The target was a STAS domain-containing protein from Calditrichota bacterium, possibly a single domain of it, and the binder was an 85-residue minibinder.

Target sequence: MEFSYHQTGEVVQVKICGEVGQENIPELMKQMRLLLTKDFREVVFDLTEVPGITSAMIGKFLMFYKNTAARGIRMRIKGVNKGIYGYFQTLRINELFPVEP

Starting binder: QESIRKLSAKNIFSLGKAVEEFMKVVKSSPNPDKELLKKLERKSRRFRKRLREFKKSKPPSREALEELREELEEIIELARELMKQ

Computed backbone of the complex, before any changes:
């Protein structure tokens, strides 16, 4: 798993590359905590290079959403493949924040 | 929604794990609606029990899968409601 970000003004673009297995969850959590220390108004997760998502990863996105929402920060996810998009739709997570293919 | 109607026997198990993660997030709230949380916890326990029984059944019935789907939809609605708090 690779995790990189770029901030332009009040918007943070986060790119995640590769599969996020159980061994990568601690690093994902660390990076998300670091993001939450920064000053921004919107975060966009780019999952274009993520082939699949696990329940643990969904849990981390949900926790991140809860923390950003509490601070009035907008969150969205883009670049999801059909399998990931369907998973978010089934859980109605796309009704909490935007999720785009 | 239409996406939940496409549940298969294998997909229902992965969704069960996702519901558990959803529950962890909802329970982390500093002051959750106690009545909604109790209702969600009760429905989640019932769902997990029925899911275990579904896994052990011989050819799983279409009716049993539909019942699990309906319970899952209710759990997801409650979890979303608690997330908005």
């Amino acid at each position: 798993m690779e995790f990189s970000y770029h901030q332009t003004g009040e918007v943070v673009q986060v790119k995640i590359c590769g599969e996020v297995g159980q061994e990568n969850i601690p690093e994902l959590m660390k990076q998300m905590r670091l993001l939450l220390t920064k000053d921004f108004r919107e975060v966009v997760f780019d999952l274009t290079e993520v082939p699949g998502i696990t329940s643990a990863m969904i849990g981390k996105f949900l926790m991140f959403y809860k923390n950003t929402a509490a601070r009035g920060i907008r969150m969205r996810i883009k670049g999801v493949n059909k399998g990931i998009y369907g998973y978010f739709q089934t859980l109605r997570i796309n009704e909490l924040f935007p999720v785009e293919p | 929604q239409e996406s939940i109607r496409k549940l298969s026997a294998k997909n229902i198990f992965s969704l069960g794990k996702a519901v558990e993660e959803f529950m962890k997030v909802v329970k982390s709230s500093p002051n959750p609606d106690k009545e909604l949380l109790k209702k969600l916890e009760r429905k989640s326990r019932r769902f997990r029990k029925r899911l275990r029984e579904f896994k052990k059944s011989k050819p799983p019935s279409r009716e049993a899968l539909e019942e699990l789907r309906e319970e899952l939809e209710e759990i997801i609605e409650l979890a979303r409601e608690l997330m908005k708090q």

The site lay mainly on target helices. One stretch supplied S55, A56, I58, G59, L62, M63, Y65 and K66, and another supplied Y87, T90, L91, I93, E95 and L96, along with the loop residue R92. The starting binder met this surface chiefly with helices 1 and 3. All structures and binding effects here were computed rather than measured, and could be mistaken. Each round changed the parent, meaning the best design up to that point.

## Round 1: E71->M

E71->M was expected to leave binding about as it was. Neither glutamate nor methionine at this helix 3 position kept in contact with the target, so removing the charge altered nothing evident at the interface. The starting design remained the parent.

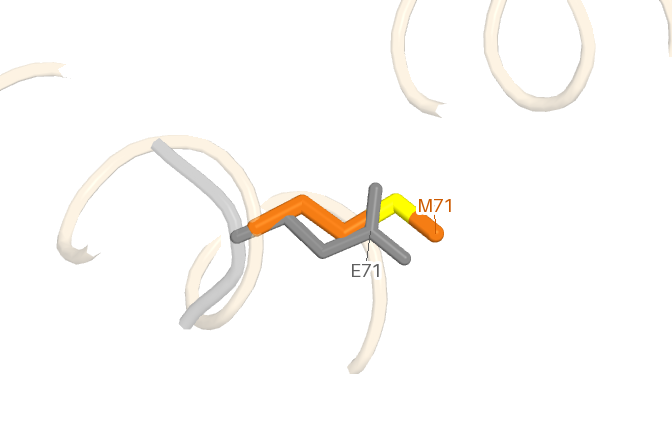
E71->M, with the old side chain gray and the new one orange; target residues, blue in these close-ups, are too distant to be drawn here. Here and below, any dashes link polar atoms that lie close in one sampled model; the text goes by what most predictions agree on, which may be fewer bonds.

## Round 2: F22->L

Carrying F22->L, the binder was predicted to bind worse than the parent. In helix 1, F22 had rested against target L62, whereas leucine only grazed target L62 and L91. Binder V25 and S28 picked up contacts, but M83 lost target Y65. Leucine kept the hydrophobic character yet was probably too small to fill the space. It was dropped.

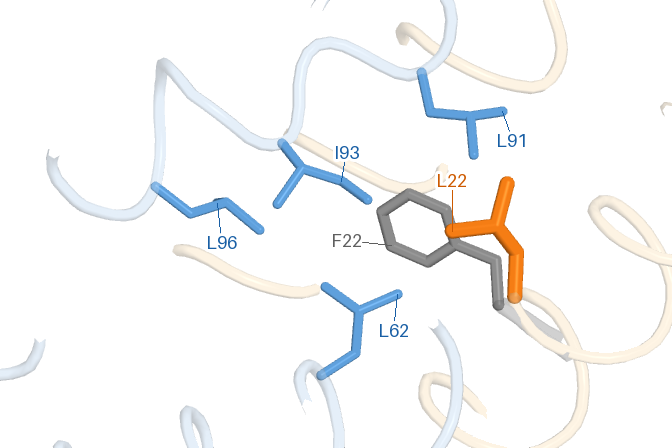
F22->L beside target L62, L91, I93 and L96.

## Round 3: E21->S

For the E21->S variant, predicted affinity declined. The helix 1 glutamate had lain along target S55, A56 and G59, and serine exchanged that packing for a hydrogen bond to the S55 backbone. The bond apparently did not repay the surface lost with the longer side chain. E21 stayed.

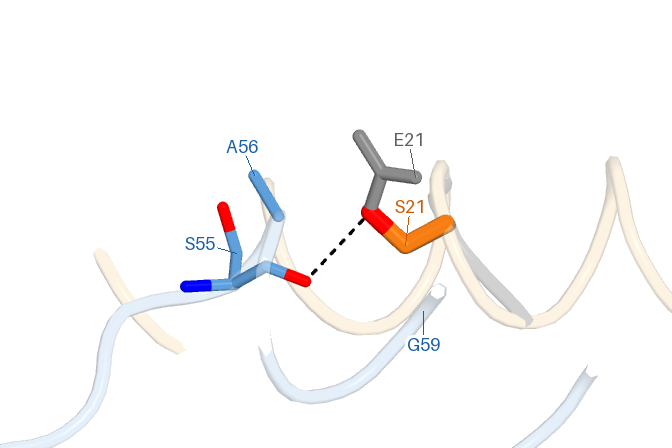
E21->S with target S55, A56 and G59.

## Round 4: A18->L

Note on A18->L: computed binding went down. Alanine in helix 1 had touched target L91, and leucine also reached S55, I58 and Y87. However, binder L15 lost target Y87 and L91, and binder R80 stopped packing against target R92. Leucine seemed too bulky for the spot, gaining contacts at its neighbours' expense, and was not kept.

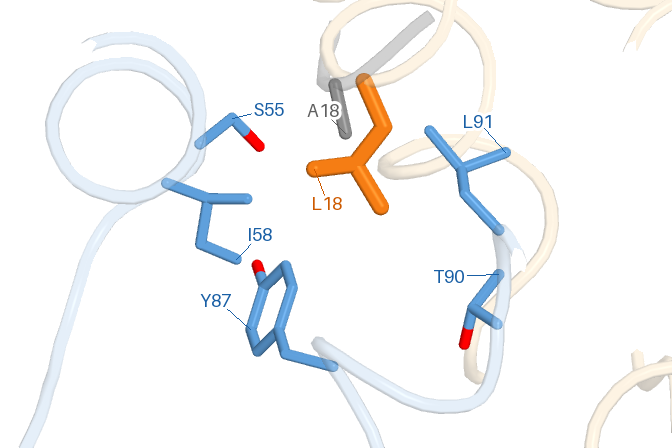
A18->L among target S55, I58, Y87, T90 and L91.

## Round 5: I76->D

I76->D was expected to weaken binding greatly. The helix 3 isoleucine had sat against target L91 and R92, and the variant could not be placed reliably on the target. Burying a carboxylate against a leucine is costly, which may explain why a positive arginine nearby was no rescue. I76 stayed.

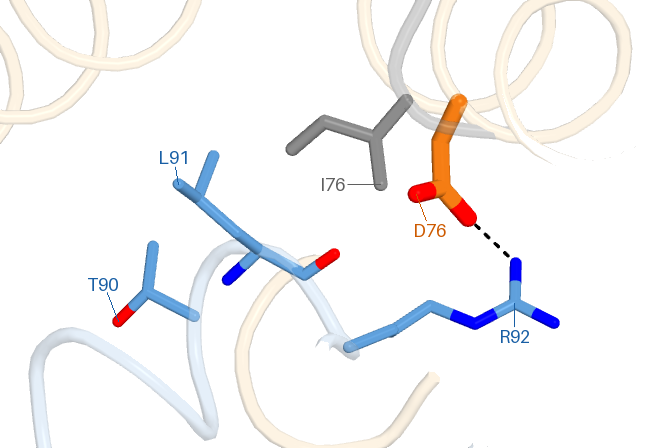
I76->D near target T90, L91 and R92.

## Round 6: L7->R + A18->V + S29->T + R62->V

Carrying L7->R + A18->V + S29->T + R62->V, the binder was predicted to bind worse than the parent. V18 added target S55 and I58 to the L91 contact. In a binder loop, S29 had hydrogen-bonded to target K66, which threonine only brushed. Binder positions 7 (loop) and 62 (helix 3) had no lasting contact before or after. The lost bond may have mattered, but no substitution was isolated, and the set was dropped.

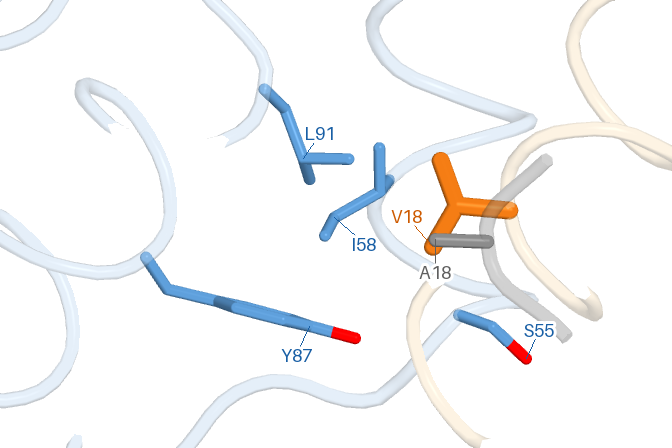
A18->V with target S55, I58, Y87 and L91.

## Round 7: F22->W

For the F22->W variant, predicted affinity improved greatly. Phenylalanine had reached only target L62, while tryptophan spanned L62, L91, I93 and L96. Together with round 2, this suggested a hydrophobic hollow between the target's two stretches that rewarded a large, flat ring. This variant became the parent.

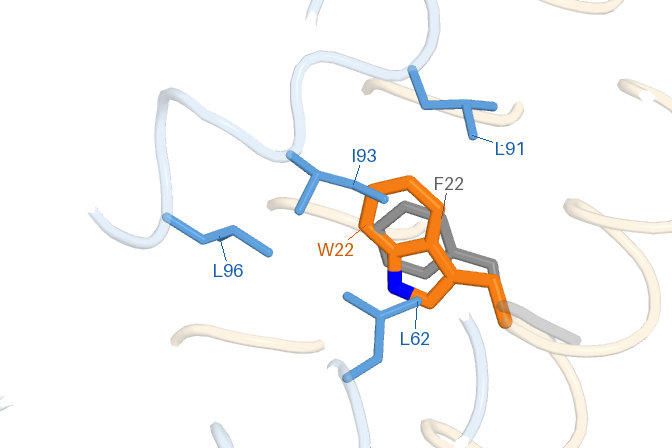
F22->W against target L62, L91, I93 and L96.

## Round 8: K17->A + W22->M + S29->T + E77->R

Note on K17->A + W22->M + S29->T + E77->R: computed binding fell sharply. Methionine only skimmed target L62 and L91 and missed I93 and L96. In helix 3, R77 gave up the salt bridge from E77 to target R92, and binder M83 lost target Y65 and L96. T29 kept the hydrogen bond to target K66 this time, and position 17 in helix 1 still just grazed target S55. Losing the tryptophan was a plausible cause, though not a separable one. The parent stood.

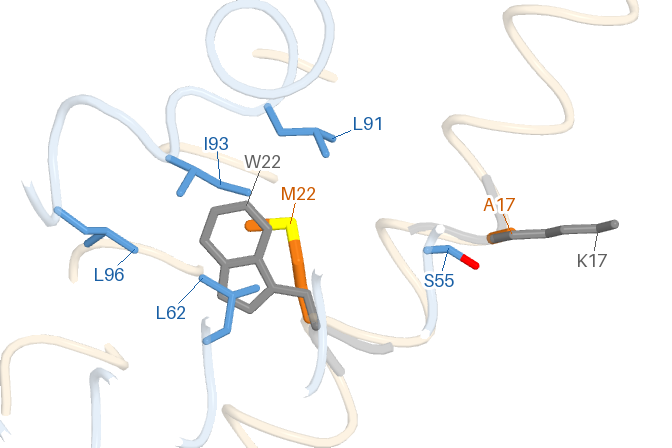
W22->M and K17->A with target S55, L62, L91, I93 and L96.

## Round 9: A18->L + V25->Q + S29->Y + R80->E

A18->L + V25->Q + S29->Y + R80->E was expected to weaken binding greatly. No dependable bound arrangement emerged, so the new contacts were unknown. In the parent, V25 in helix 1 had met target L62, M63 and K66, S29 had bonded to K66, and R80 in helix 3 had formed a salt bridge with target E95. A polar residue on a greasy patch, a bulky ring at 29, a reversed charge and the leucine from round 4 could all have contributed. None was kept.

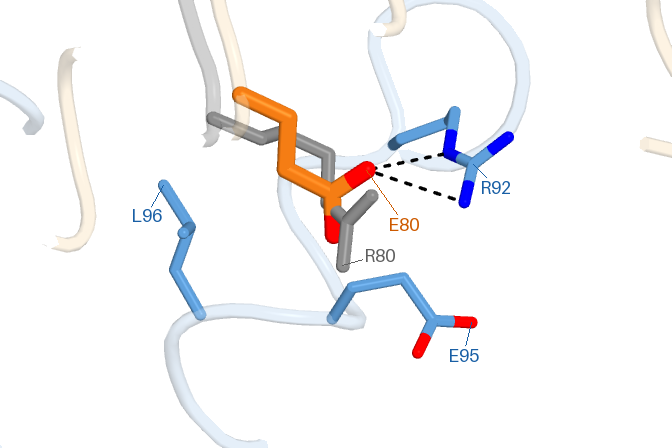
R80->E near target R92, E95 and L96.

## Round 10: E21->I

Carrying E21->I, the binder was predicted to bind far worse than the parent. Glutamate had lain against target S55 and A56, while isoleucine touched S55 and L91. Binder L15 lost target Y87 and L91, and W22 lost target I93. The branched side chain may have shifted helix 1 on the site. As with serine, the long, flexible glutamate seemed the better fit, and it stayed.

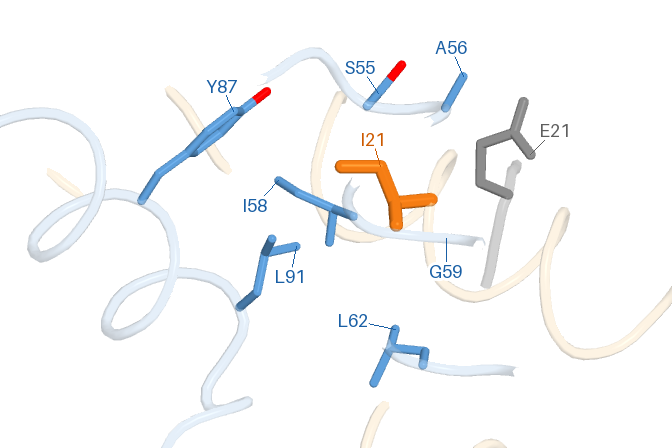
E21->I with target S55, A56, I58, G59, L62, Y87 and L91.

## Round 11: L15->I + E21->D + E77->R + M83->A

For the L15->I + E21->D + E77->R + M83->A variant, predicted affinity declined steeply. Its position on the target was too uncertain to read contacts from. The set reshaped L15, which had met target Y87, T90 and L91 from helix 1, shortened E21, and put a positive charge where E77 had paired with target R92. It also truncated M83, which had covered target L62, Y65, K66 and L96 from helix 3. Blame could not be apportioned, and the parent stood.

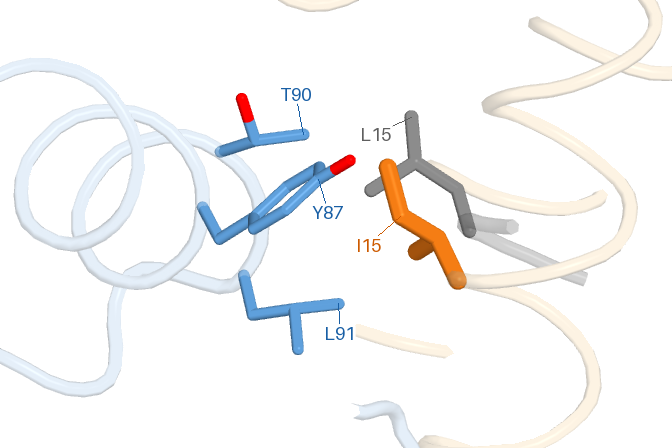
L15->I beside target Y87, T90 and L91.

## Round 12: S14->F

Note on S14->F: computed binding went up. The helix 1 serine had offered only a backbone hydrogen bond to target Y87, whereas phenylalanine nestled against T54, S55, I58 and Y87. Binder L15 lost target Y87 and M83 lost target L62, but the newly covered surface apparently outweighed both. F14 joined W22 in the new parent.

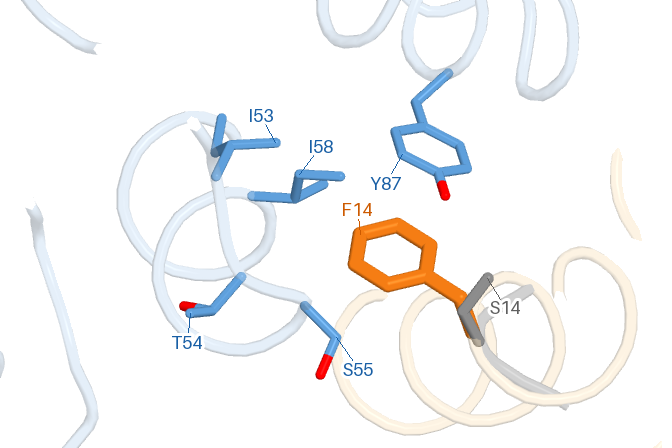
S14->F among target I53, T54, S55, I58 and Y87.

## Round 13: A18->V

A18->V was expected to leave binding essentially unchanged. Valine added target S55 and I58 to alanine's L91 contact, and binder M83 regained target L62. Unlike leucine, it seemed to fit without crowding, although the extra contacts brought no clear benefit. The parent kept A18.

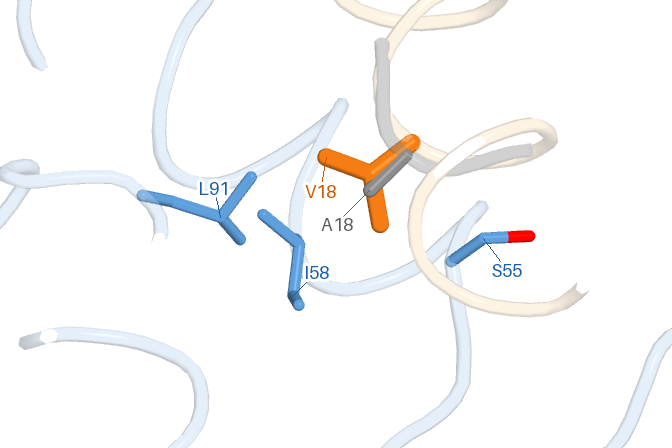
A18->V with target S55, I58 and L91.

## Round 14: L15->V

Carrying L15->V, the binder was predicted to bind like the parent. Valine retained both of leucine's partners, target T90 and L91, and binder loop residues S3 and L7 settled against T90. A smaller hydrophobic side chain appeared sufficient here, but the parent was unchanged.

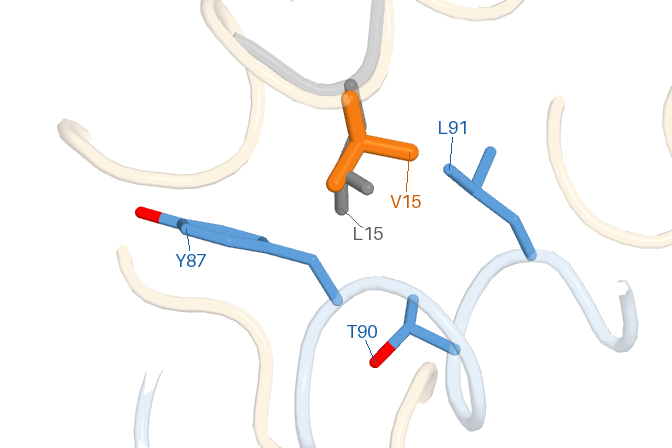
L15->V beside target Y87, T90 and L91.

## Round 15: K17->R + E77->V + R80->E + M83->R

For the K17->R + E77->V + R80->E + M83->R variant, predicted affinity declined sharply. E80 turned the salt bridge with target E95 into a meeting of like charges, and V77 lost the bridge to target R92. R83 held target L96 but not Y65 or K66, while binder W22 lost L96. Position 17 still only grazed target S55. Repulsion and poorer packing probably combined, and the set was dropped.

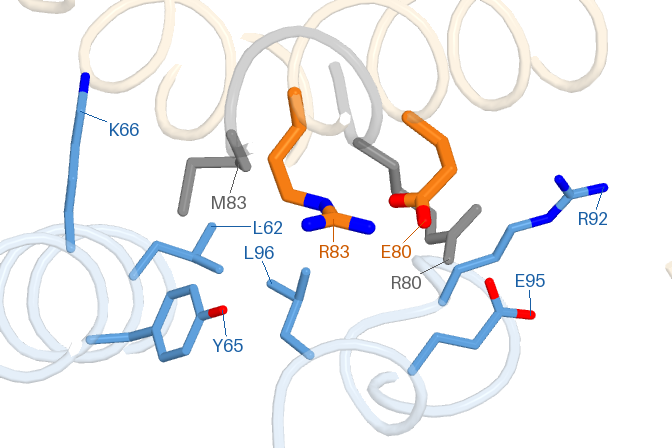
M83->R and R80->E with target L62, Y65, K66, R92, E95 and L96.

## Round 16: L15->V + A18->V + S44->A + R80->V

Note on L15->V + A18->V + S44->A + R80->V: computed binding went up. V15 kept target L91 but not T90, and V18 met target S55, I58 and L91. Position 44, in helix 2, stayed clear of the target. V80 lightly touched target L91, R92, E95 and L96, giving up arginine's salt bridge with E95 but also its like-charge approach to R92. Binder E2 and L7 engaged target T90 and M83 regained target L62, while W22 lost target L96 and E77 lost its salt bridge.

The valines at 15 and 18 had each been neutral alone. The gain might therefore have come from pairing them, from relieved repulsion at 80, or from alanine steadying helix 2. All four substitutions entered the new parent.

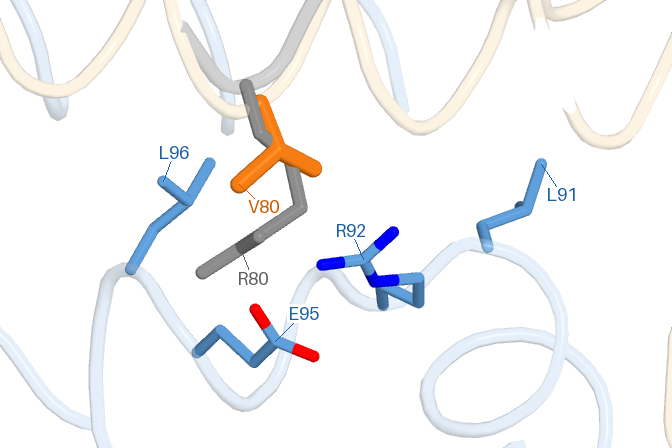
R80->V near target L91, R92, E95 and L96.

## Round 17: K17->A

K17->A was expected to leave binding about as it was. Lysine and alanine alike only brushed target S55. This suggested that the side chain contributed little and had probably not caused the drop in round 8. The parent kept K17.

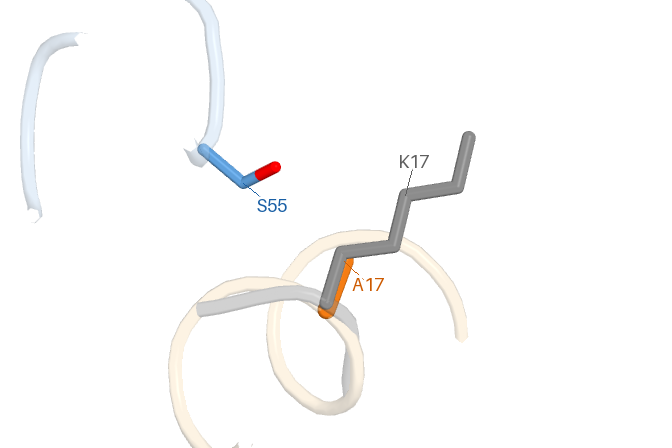
K17->A next to target S55.

## Round 18: N11->S

Carrying N11->S, the binder was predicted to bind much like the parent. Serine preserved the hydrogen bond from this helix 1 position to target Y87, and binder V15 also came against that tyrosine. Either small polar residue seemed to serve, and N11 stayed.

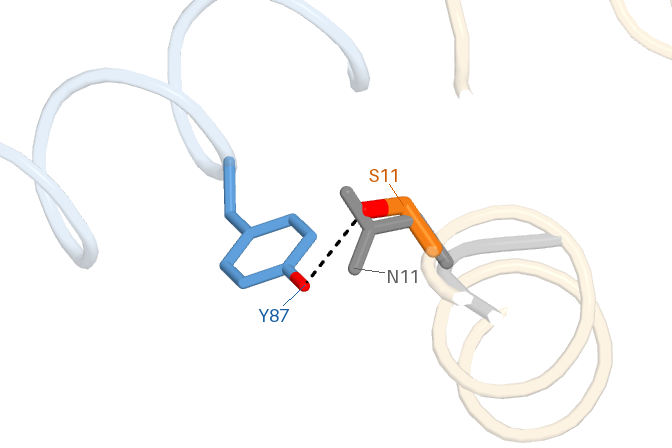
N11->S next to target Y87.

## Round 19: E35->A

For the E35->A variant, predicted affinity held steady. Neither residue at this helix 2 position engaged the target. The backbone hydrogen bond from binder E2 to target T90 disappeared without evident cost. The substitution was not kept.

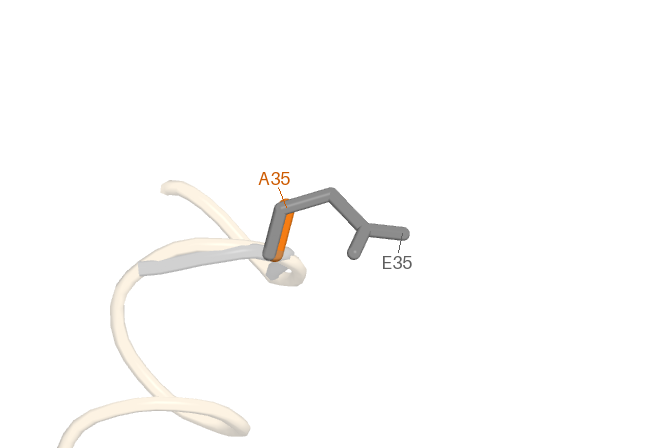
E35->A, with no target residue near enough to be drawn.

## The final design

The best design was the round 16 variant, carrying S14->F + L15->V + A18->V + F22->W + S44->A + R80->V. It was predicted to bind far better than the start, with a confidently modelled interface.

Final binder: QESIRKLSAKNIFFVGKVVEEWMKVVKSSPNPDKELLKKLERKARRFRKRLREFKKSKPPSREALEELREELEEIIELAVELMKQ

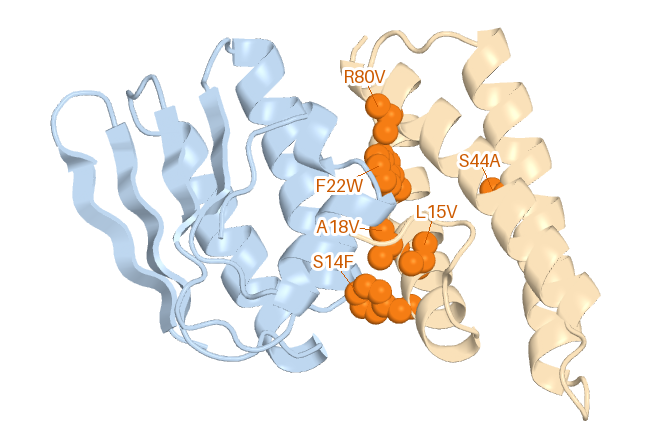
The whole final complex, with the target pale blue, the binder pale orange and side chains that differ from the start as orange spheres.

## What the target wanted

The predictions favored aromatic rings at two binder positions: tryptophan at 22, against target L62, L91 and I93, and phenylalanine at 14, against target T54, S55, I58 and Y87. Around target L91 they favored modest hydrophobic residues, with leucine or valine at 15, alanine or valine at 18, and isoleucine at 76. Glutamate suited position 21, beside target S55 and A56, and a small polar residue at 11 could bond to target Y87. Binder V25 and M83 covered the area around target L62 and K66, though neither was changed alone.

The predictions disfavored leucine at binder positions 18 and 22, serine or isoleucine at 21, and aspartate at 76. Glutamate at 80, facing target E95, appeared only in much poorer combinations, whereas valine there belonged to the best design. The starting salt bridges from 77 and 80 seemed dispensable, and single changes at 17, 35 and 71 made little predicted difference.